# Side-chain swaps in a minibinder against a Micrococcales HD domain-containing protein

The starting binder covered a mixed surface of helices and loops on an HD domain-containing protein from Micrococcales, including a leucine-rich patch and a loop with acidic and polar groups. All structures and binding effects here were model predictions, and experiments might show otherwise.

Target: MTSSPLAVAALALATAHELPSVLHHSLRTHGYALLHAERRGLVAGADYDADLLFVACVLHDLGSADAYDGPQRFEVEGADAAADLLSAHGRTPEEADQVWQAIALHTSPGIVERRGAVPLLTRQRILRLLRRTHFVKLREKP

Starting binder: PTRAEFDAEFKRQFKKQAGGDDEELAAFQAYYAKKVEALFDKIKDETNPIRVQNHIGKFVVQAAAELQ

Structure prediction before any mutation:
């Protein structure tokens, strides 16, 4: 973890609102994302911003917290909150959108991988239960 | 989804992650039984499919994180 004010704020937000198990999962996600970046030859600072990746990983399930319950899908609620945090810390709309897409799409395989390094590295393996209860059930066997 | 369809799929996913230990599976099903009941109480009269997916997704995220 970097010591940037943005990274500190993201960790504080996750710690305050995510269940301990979800926070631990989010930190593991960041660790795995760094390993994937290394395997793909993606370099921090050149191919992706290290702080943006940390924020995306740490906050990707923020929308599952009771404080972030809302009318949108939980992925979007978390993505909106993370984008607001980046804007509050002076990041460009383009940088905020990288994190927004990473979080909003982290359960959407086939889409998230196409949106740049931060979304690609943040993506989660979708549990089969989520796919079956969403829409994939109808398309399991063509 | 129906409650029965959800319960069946939850069993399948957890059994794969638990490595096939039936005693461990039964204990976790008992632990989650009230949480699944509460989930379906929230969604049983919900007409907005986005809200339904929100509730299910939040439940699955929390359960998966607990199972590591």
């Amino acid at each position: 973890m970097t010591s940037s004010p943005l990274a500190v704020a993201a960790l504080a937000l996750a710690t305050a609102h995510e269940l301990p198990s979800v926070l631990h999962h989010s930190l593991r996600t960041h660790g795995y994302a760094l390993l994937h970046a290394e395997r793909r030859g993606l370099v921090a600072g050149a191919d992706y911003d290290a702080d943006l990746l940390f924020v995306a990983c740490v906050l990707h399930d923020l929308g599952s917290a009771d404080a972030y319950d809302g009318p949108q899908r939980f992925e979007v609620e978390g993505a909106d909150a993370a984008a607001d945090l980046l804007s509050a810390h002076g990041r460009t709309p383009e940088e905020a959108d990288q994190v927004w897409q990473a979080i909003a799409l982290h359960t959407s395989p086939g889409i998230v991988e196409r949106r740049g390094a931060v979304p690609l590295l943040t993506r989660q393996r979708i549990l089969r239960l989520l796919r079956r209860t969403h829409f994939v059930k109808l398309r399991e066997k063509p | 989804p129906t409650r029965a369809e959800f319960d069946a799929e939850f069993k399948r996913q957890f059994k794969k992650q638990a490595g096939g230990d039936d005693e461990e599976l039964a204990a976790f099903q008992a632990y989650y039984a009230k949480k699944v009941e509460a989930l379906f109480d929230k969604i049983k009269d919900e007409t907005n499919p986005i809200r339904v997916q929100n509730h299910i997704g939040k439940f699955v995220v929390q359960a998966a994180a607990e199972l590591q």

Helix 3 of this 68-residue binder made most of the contacts, with help from helix 1. Each variant was built on and compared with the working design, the best so far, which initially was the starting binder.

## E9D/V60E

Variant E9D/V60E gave a predicted affinity loss. Binder E9 had rested on target L129, and binder V60 on L127, L129 and L130. The variant could not be placed reliably, but a carboxylate among leucines was plausibly costly, since burial strips it of water.

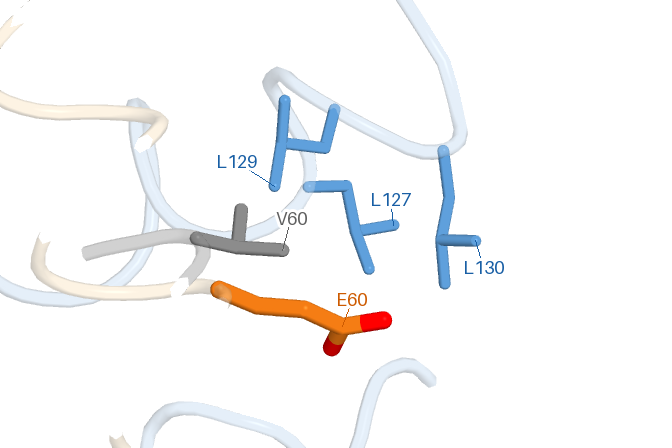
V60E near target L127, L129 and L130, with the old side chain gray, the new one orange and target residues blue, as in all close-ups. Only one of the repeated predictions is pictured each time, with dashes for its possible hydrogen bonds; the description keeps to bonds found in a majority of the models.

## V61L/E66S

As a result of V61L/E66S, predicted affinity decreased. Binder V61 had fitted against target D61, S64 and F74, while binder E66 only grazed S21. No dependable pose emerged, though the larger leucine may have crowded the valine's site.

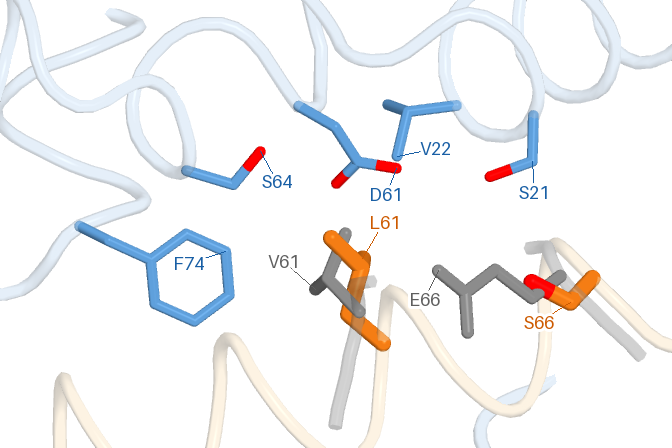
V61L/E66S with target S21, D61, S64 and F74.

## K58R/V61N

With K58R/V61N, much modelled affinity toward the target was lost. Binder K58 had touched target S64 and formed a salt bridge with D69. The new placement was uncertain. Arginine kept the charge, so suspicion fell more on the polar asparagine replacing valine beside target F74.

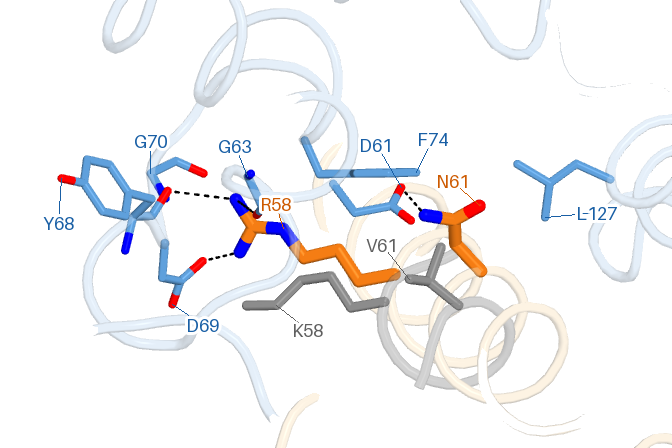
K58R/V61N with target D61, D69 and F74.

## F6P/F10Y/R51W

Variant F6P/F10Y/R51W gave a large predicted affinity loss. Binder F6 had leaned on target L129, which binder F10 brushed. Binder R51 had paired with target D69 and hydrogen-bonded to the G70 backbone. Proline could have disrupted helix 1, but without a trustworthy pose no swap could be singled out.

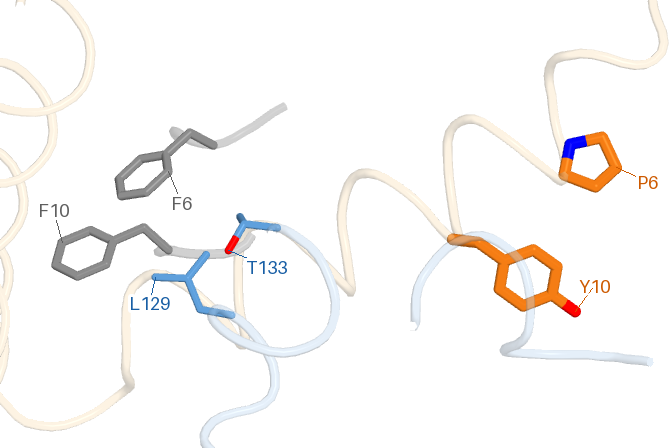
F6P and F10Y near target L129 and T133, with the variant laid onto the earlier pose.

## E9W/V60D/Q62Y

As a result of E9W/V60D/Q62Y, computed affinity fell. Aromatic rings replaced binder E9, beside target L129, and binder Q62, beside L19. The binding geometry was unresolved, but a second acid at binder position 60 again suggested that the leucine patch disfavored charge.

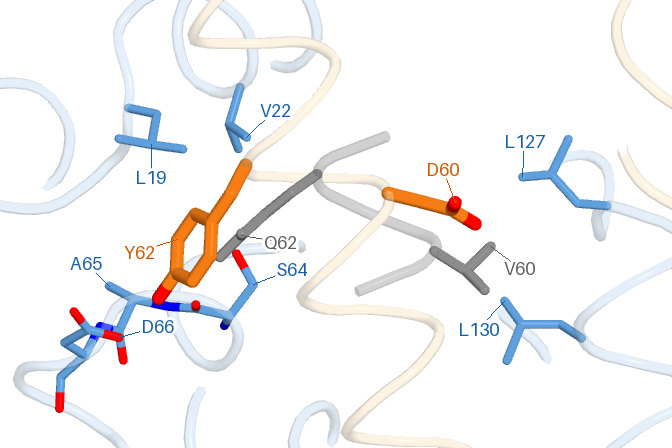
V60D and Q62Y near target L19, L127 and L130, with the variant laid onto the earlier pose.

## N54K/E66R

With N54K/E66R, a great deal of predicted affinity was lost. Binder N54 had hydrogen-bonded to the backbone of target Q72, whereas binder E66 was peripheral. No reliable pose was found. Lysine may have been too long to replace that bond, and it brought positive charge near target R73.

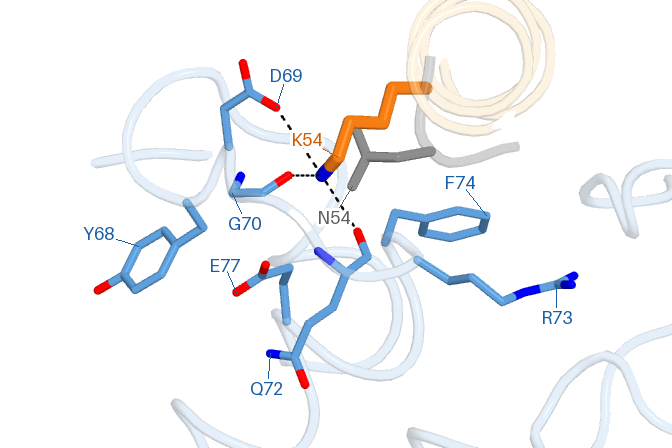
N54K with target Q72, R73 and F74.

## E9R/A64Q/A65V

Variant E9R/A64Q/A65V gave a modelled affinity loss. Binder E9 had met target L129, binder A64 had lain against L127, and binder A65 against S21 and V22. Larger side chains at the alanine sites might have held helix 3 away, although the pose was too uncertain to tell.

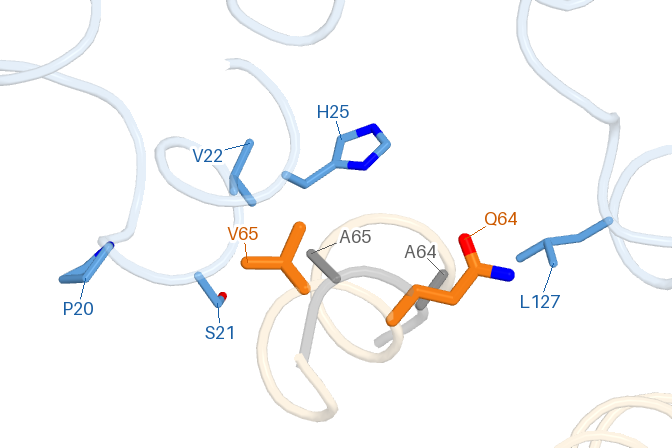
A64Q and A65V near target S21, V22 and L127, with the variant laid onto the earlier pose.

## Q13R/R51K/A65M

As a result of Q13R/R51K/A65M, predicted affinity dropped sharply. Binder Q13 had skimmed target R128 and L129, and binder R51 had engaged D69 and G70. With no firm placement the cause stayed open, but methionine again added bulk where binder A65 had met target S21 and V22.

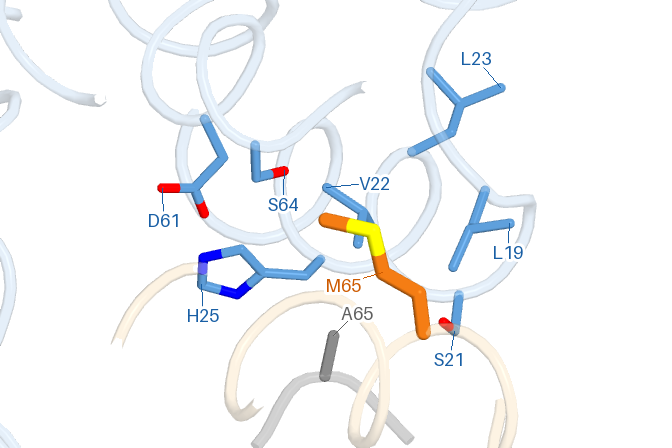
A65M near target S21, V22 and H25, with the variant laid onto the earlier pose.

## E9P/F10Q/I50V

With E9P/F10Q/I50V, computed affinity toward the target declined. Binder E9 and F10 had bordered target L129, and binder I50 had rested on Q72 and R73. The variant had no well-defined pose. Proline may have distorted helix 1, and both other swaps removed nonpolar surface.

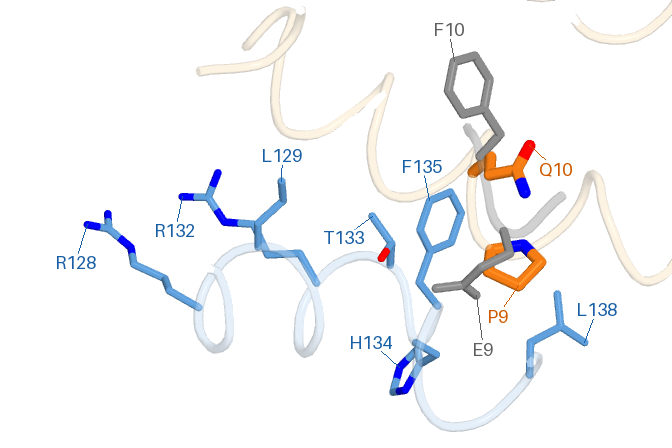
E9P and F10Q with target R128, L129 and T133.

## Q53K/N54K

Variant Q53K/N54K gave a large predicted affinity loss. Binder Q53 had contacted target H134, and binder N54 the Q72 backbone. Placement was again unreliable. This second steep decline involving N54K suggested that the asparagine's hydrogen bond mattered, though the swap was never made alone.

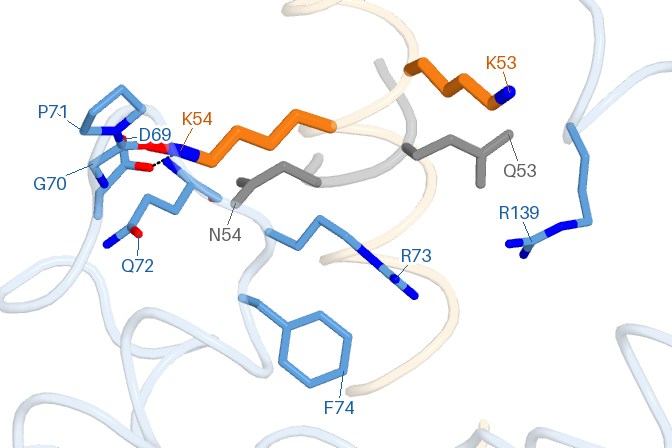
Q53K/N54K with target Q72, R73 and R139.

## Q13L/K34D

With Q13L/K34D, predicted affinity held about level. Binder L13 gave up the glutamine's faint contact with target R128 and L129, and binder position 34 made no lasting contact before or after. The pose shifted, bringing binder N54 against target F74, but the starting binder remained the working design.

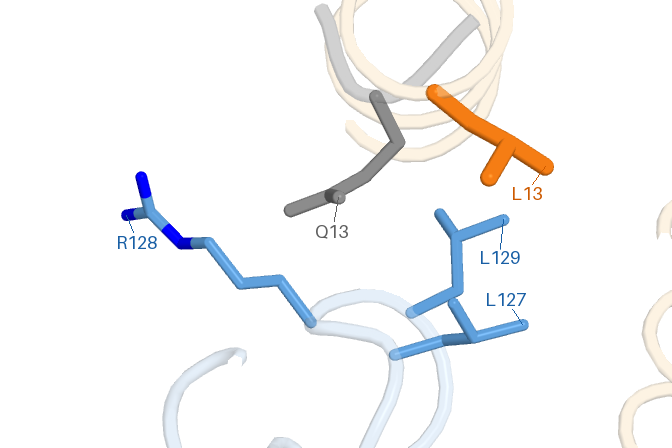
Q13L with target L127, R128 and L129.

## Q13M/K16M

As a result of Q13M/K16M, much modelled affinity toward the target was gained, and this became the working design. The binder shifted, with M13 now reaching target F74. Binder K16 had made no stable contact, but M16 lay against target T107 and P109 and formed a backbone hydrogen bond with R123.

Helix 2 also engaged, placing binder E23 on target R139, E24 on F135 and Y31 on L138. Flexible, nonpolar methionines may have suited this new seating, though their separate contributions were unknown.

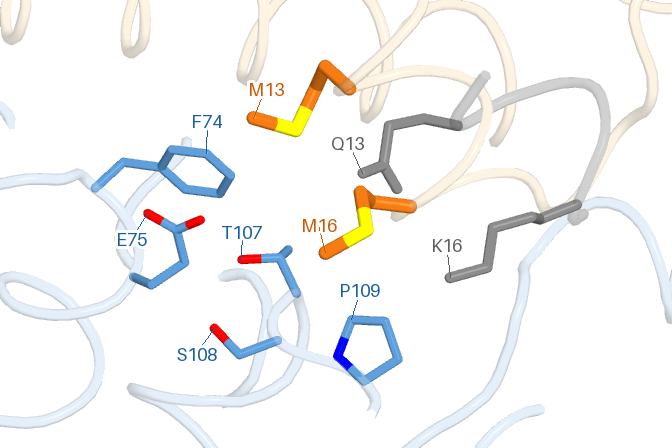
Q13M/K16M near target F74, T107 and P109, with the old binder laid onto the new pose.

## E23R/K58I/A65E

Variant E23R/K58I/A65E gave a large predicted affinity loss. Binder R23 put positive charge near target R139, where glutamate had rested. Binder E65 traded the alanine's fit against target S21 and V22 for a hydrogen bond to H25, but approached the acidic D61. Binder I58 kept target S64 and added F74. Repulsion between like charges probably outweighed the new contacts, and binder F14, M16 and V61 each lost some packing.

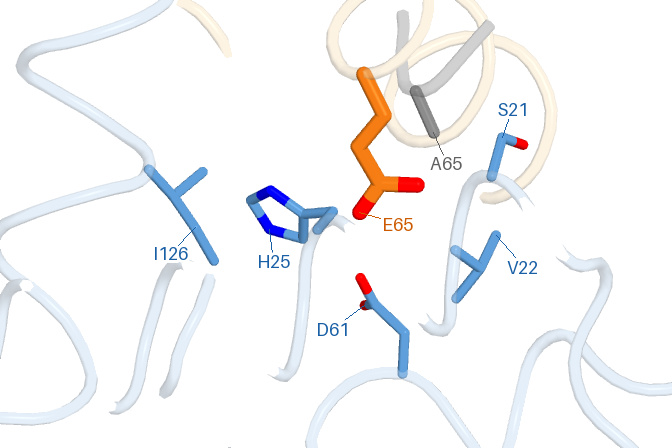
A65E with target S21, V22, H25 and D61.

## F14K/Y31W/Q68H

As a result of F14K/Y31W/Q68H, computed affinity decreased steeply. Binder F14 had covered target L127 and F135, and binder Y31 had covered L138 and K141, but neither replacement held a contact. Binder Q68 had hydrogen-bonded to target H25, R28 and the I126 backbone, whereas histidine only rested on R28. The binder moved back toward target L129 and T133, and its M16 disengaged, suggesting that these positions together had supported the newer pose.

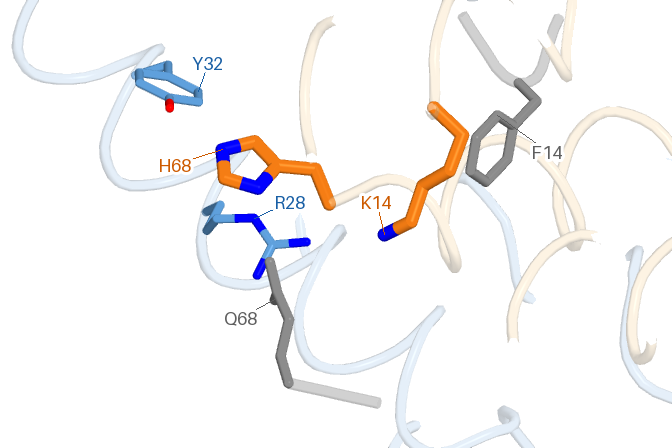
F14K and Q68H with target R28 and Y32, showing the old binder laid onto the new pose.

## Y31F/R51K/V60I

With Y31F/R51K/V60I, predicted affinity toward the target was gained, and all three swaps entered the working design. Binder F31 kept target L138 and K141, so the tyrosine hydroxyl appeared dispensable. Binder K51 gave up the arginine's bonds to target D69 and G70, and binder position 60 was now off the interface with either side chain. Binder K58 gained target F74, while binder F14, M16 and E23 each shed some packing. These contacts did not clearly explain the gain.

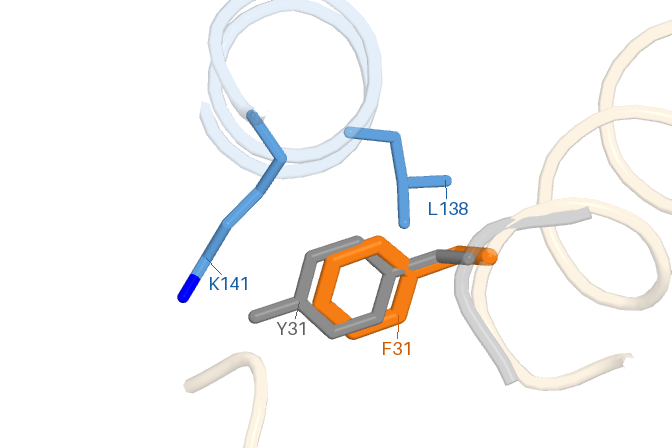
Y31F with target L138 and K141.

## F31Q/Q68I

Variant F31Q/Q68I gave a large predicted affinity loss. Binder Q31 no longer reached target L138 or K141, and binder L67 also left L138. Binder I68 stayed against target H25 and L130 and made a backbone hydrogen bond with R28, but lost the glutamine's bond to H25. New packing by binder A64 on target I126 and binder L67 on L130 apparently did not compensate.

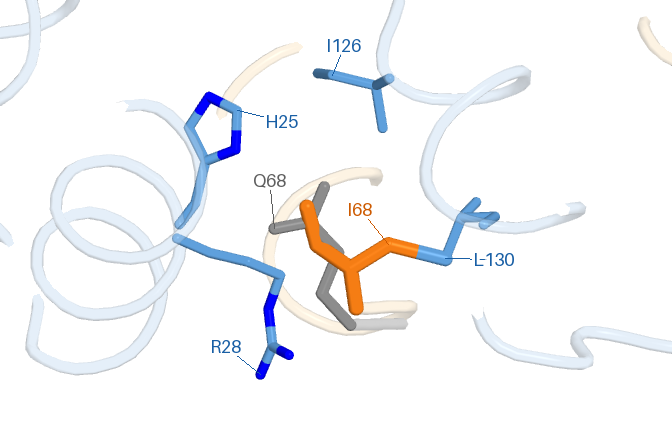
Q68I with target H25, R28, I126 and L130.

## The final design and the target's preferences

The best design carried Q13M/K16M/Y31F/R51K/V60I. Its interface was modelled with confidence, and its predicted affinity was far better than that of the starting binder.

Final binder: PTRAEFDAEFKRMFKMQAGGDDEELAAFQAFYAKKVEALFDKIKDETNPIKVQNHIGKFIVQAAAELQ

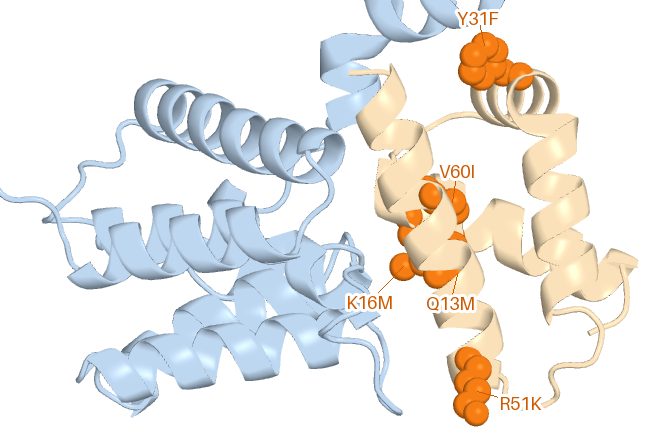
The whole final complex, with the target pale blue, the binder pale orange and side chains differing from the start as orange spheres.

The predictions favored nonpolar binder side chains on helices 1 and 2: F14 against target L127, M16 against P109, and phenylalanine at 31 against L138 and K141. Binder M13 arrived with the large gain but held no steady final contact. Binder E24 supplied a salt bridge to target R131.

Along helix 3, they favored binder N54 for hydrogen bonds to the target Q72 and F74 backbone, K58 for pairing with D69, compact V61 beside F74, and small A65 against S21 and V22. At the binder's end, Q68 provided a hydrogen bond to target H25.

Most swaps came in groups, so the cautions were inferences. The predictions disfavored charge against the target's leucines, like charges near target D61 or R139, and prolines in helix 1. On the binder they also disfavored lysine at 54, added bulk at 65, and glutamine or tryptophan at 31.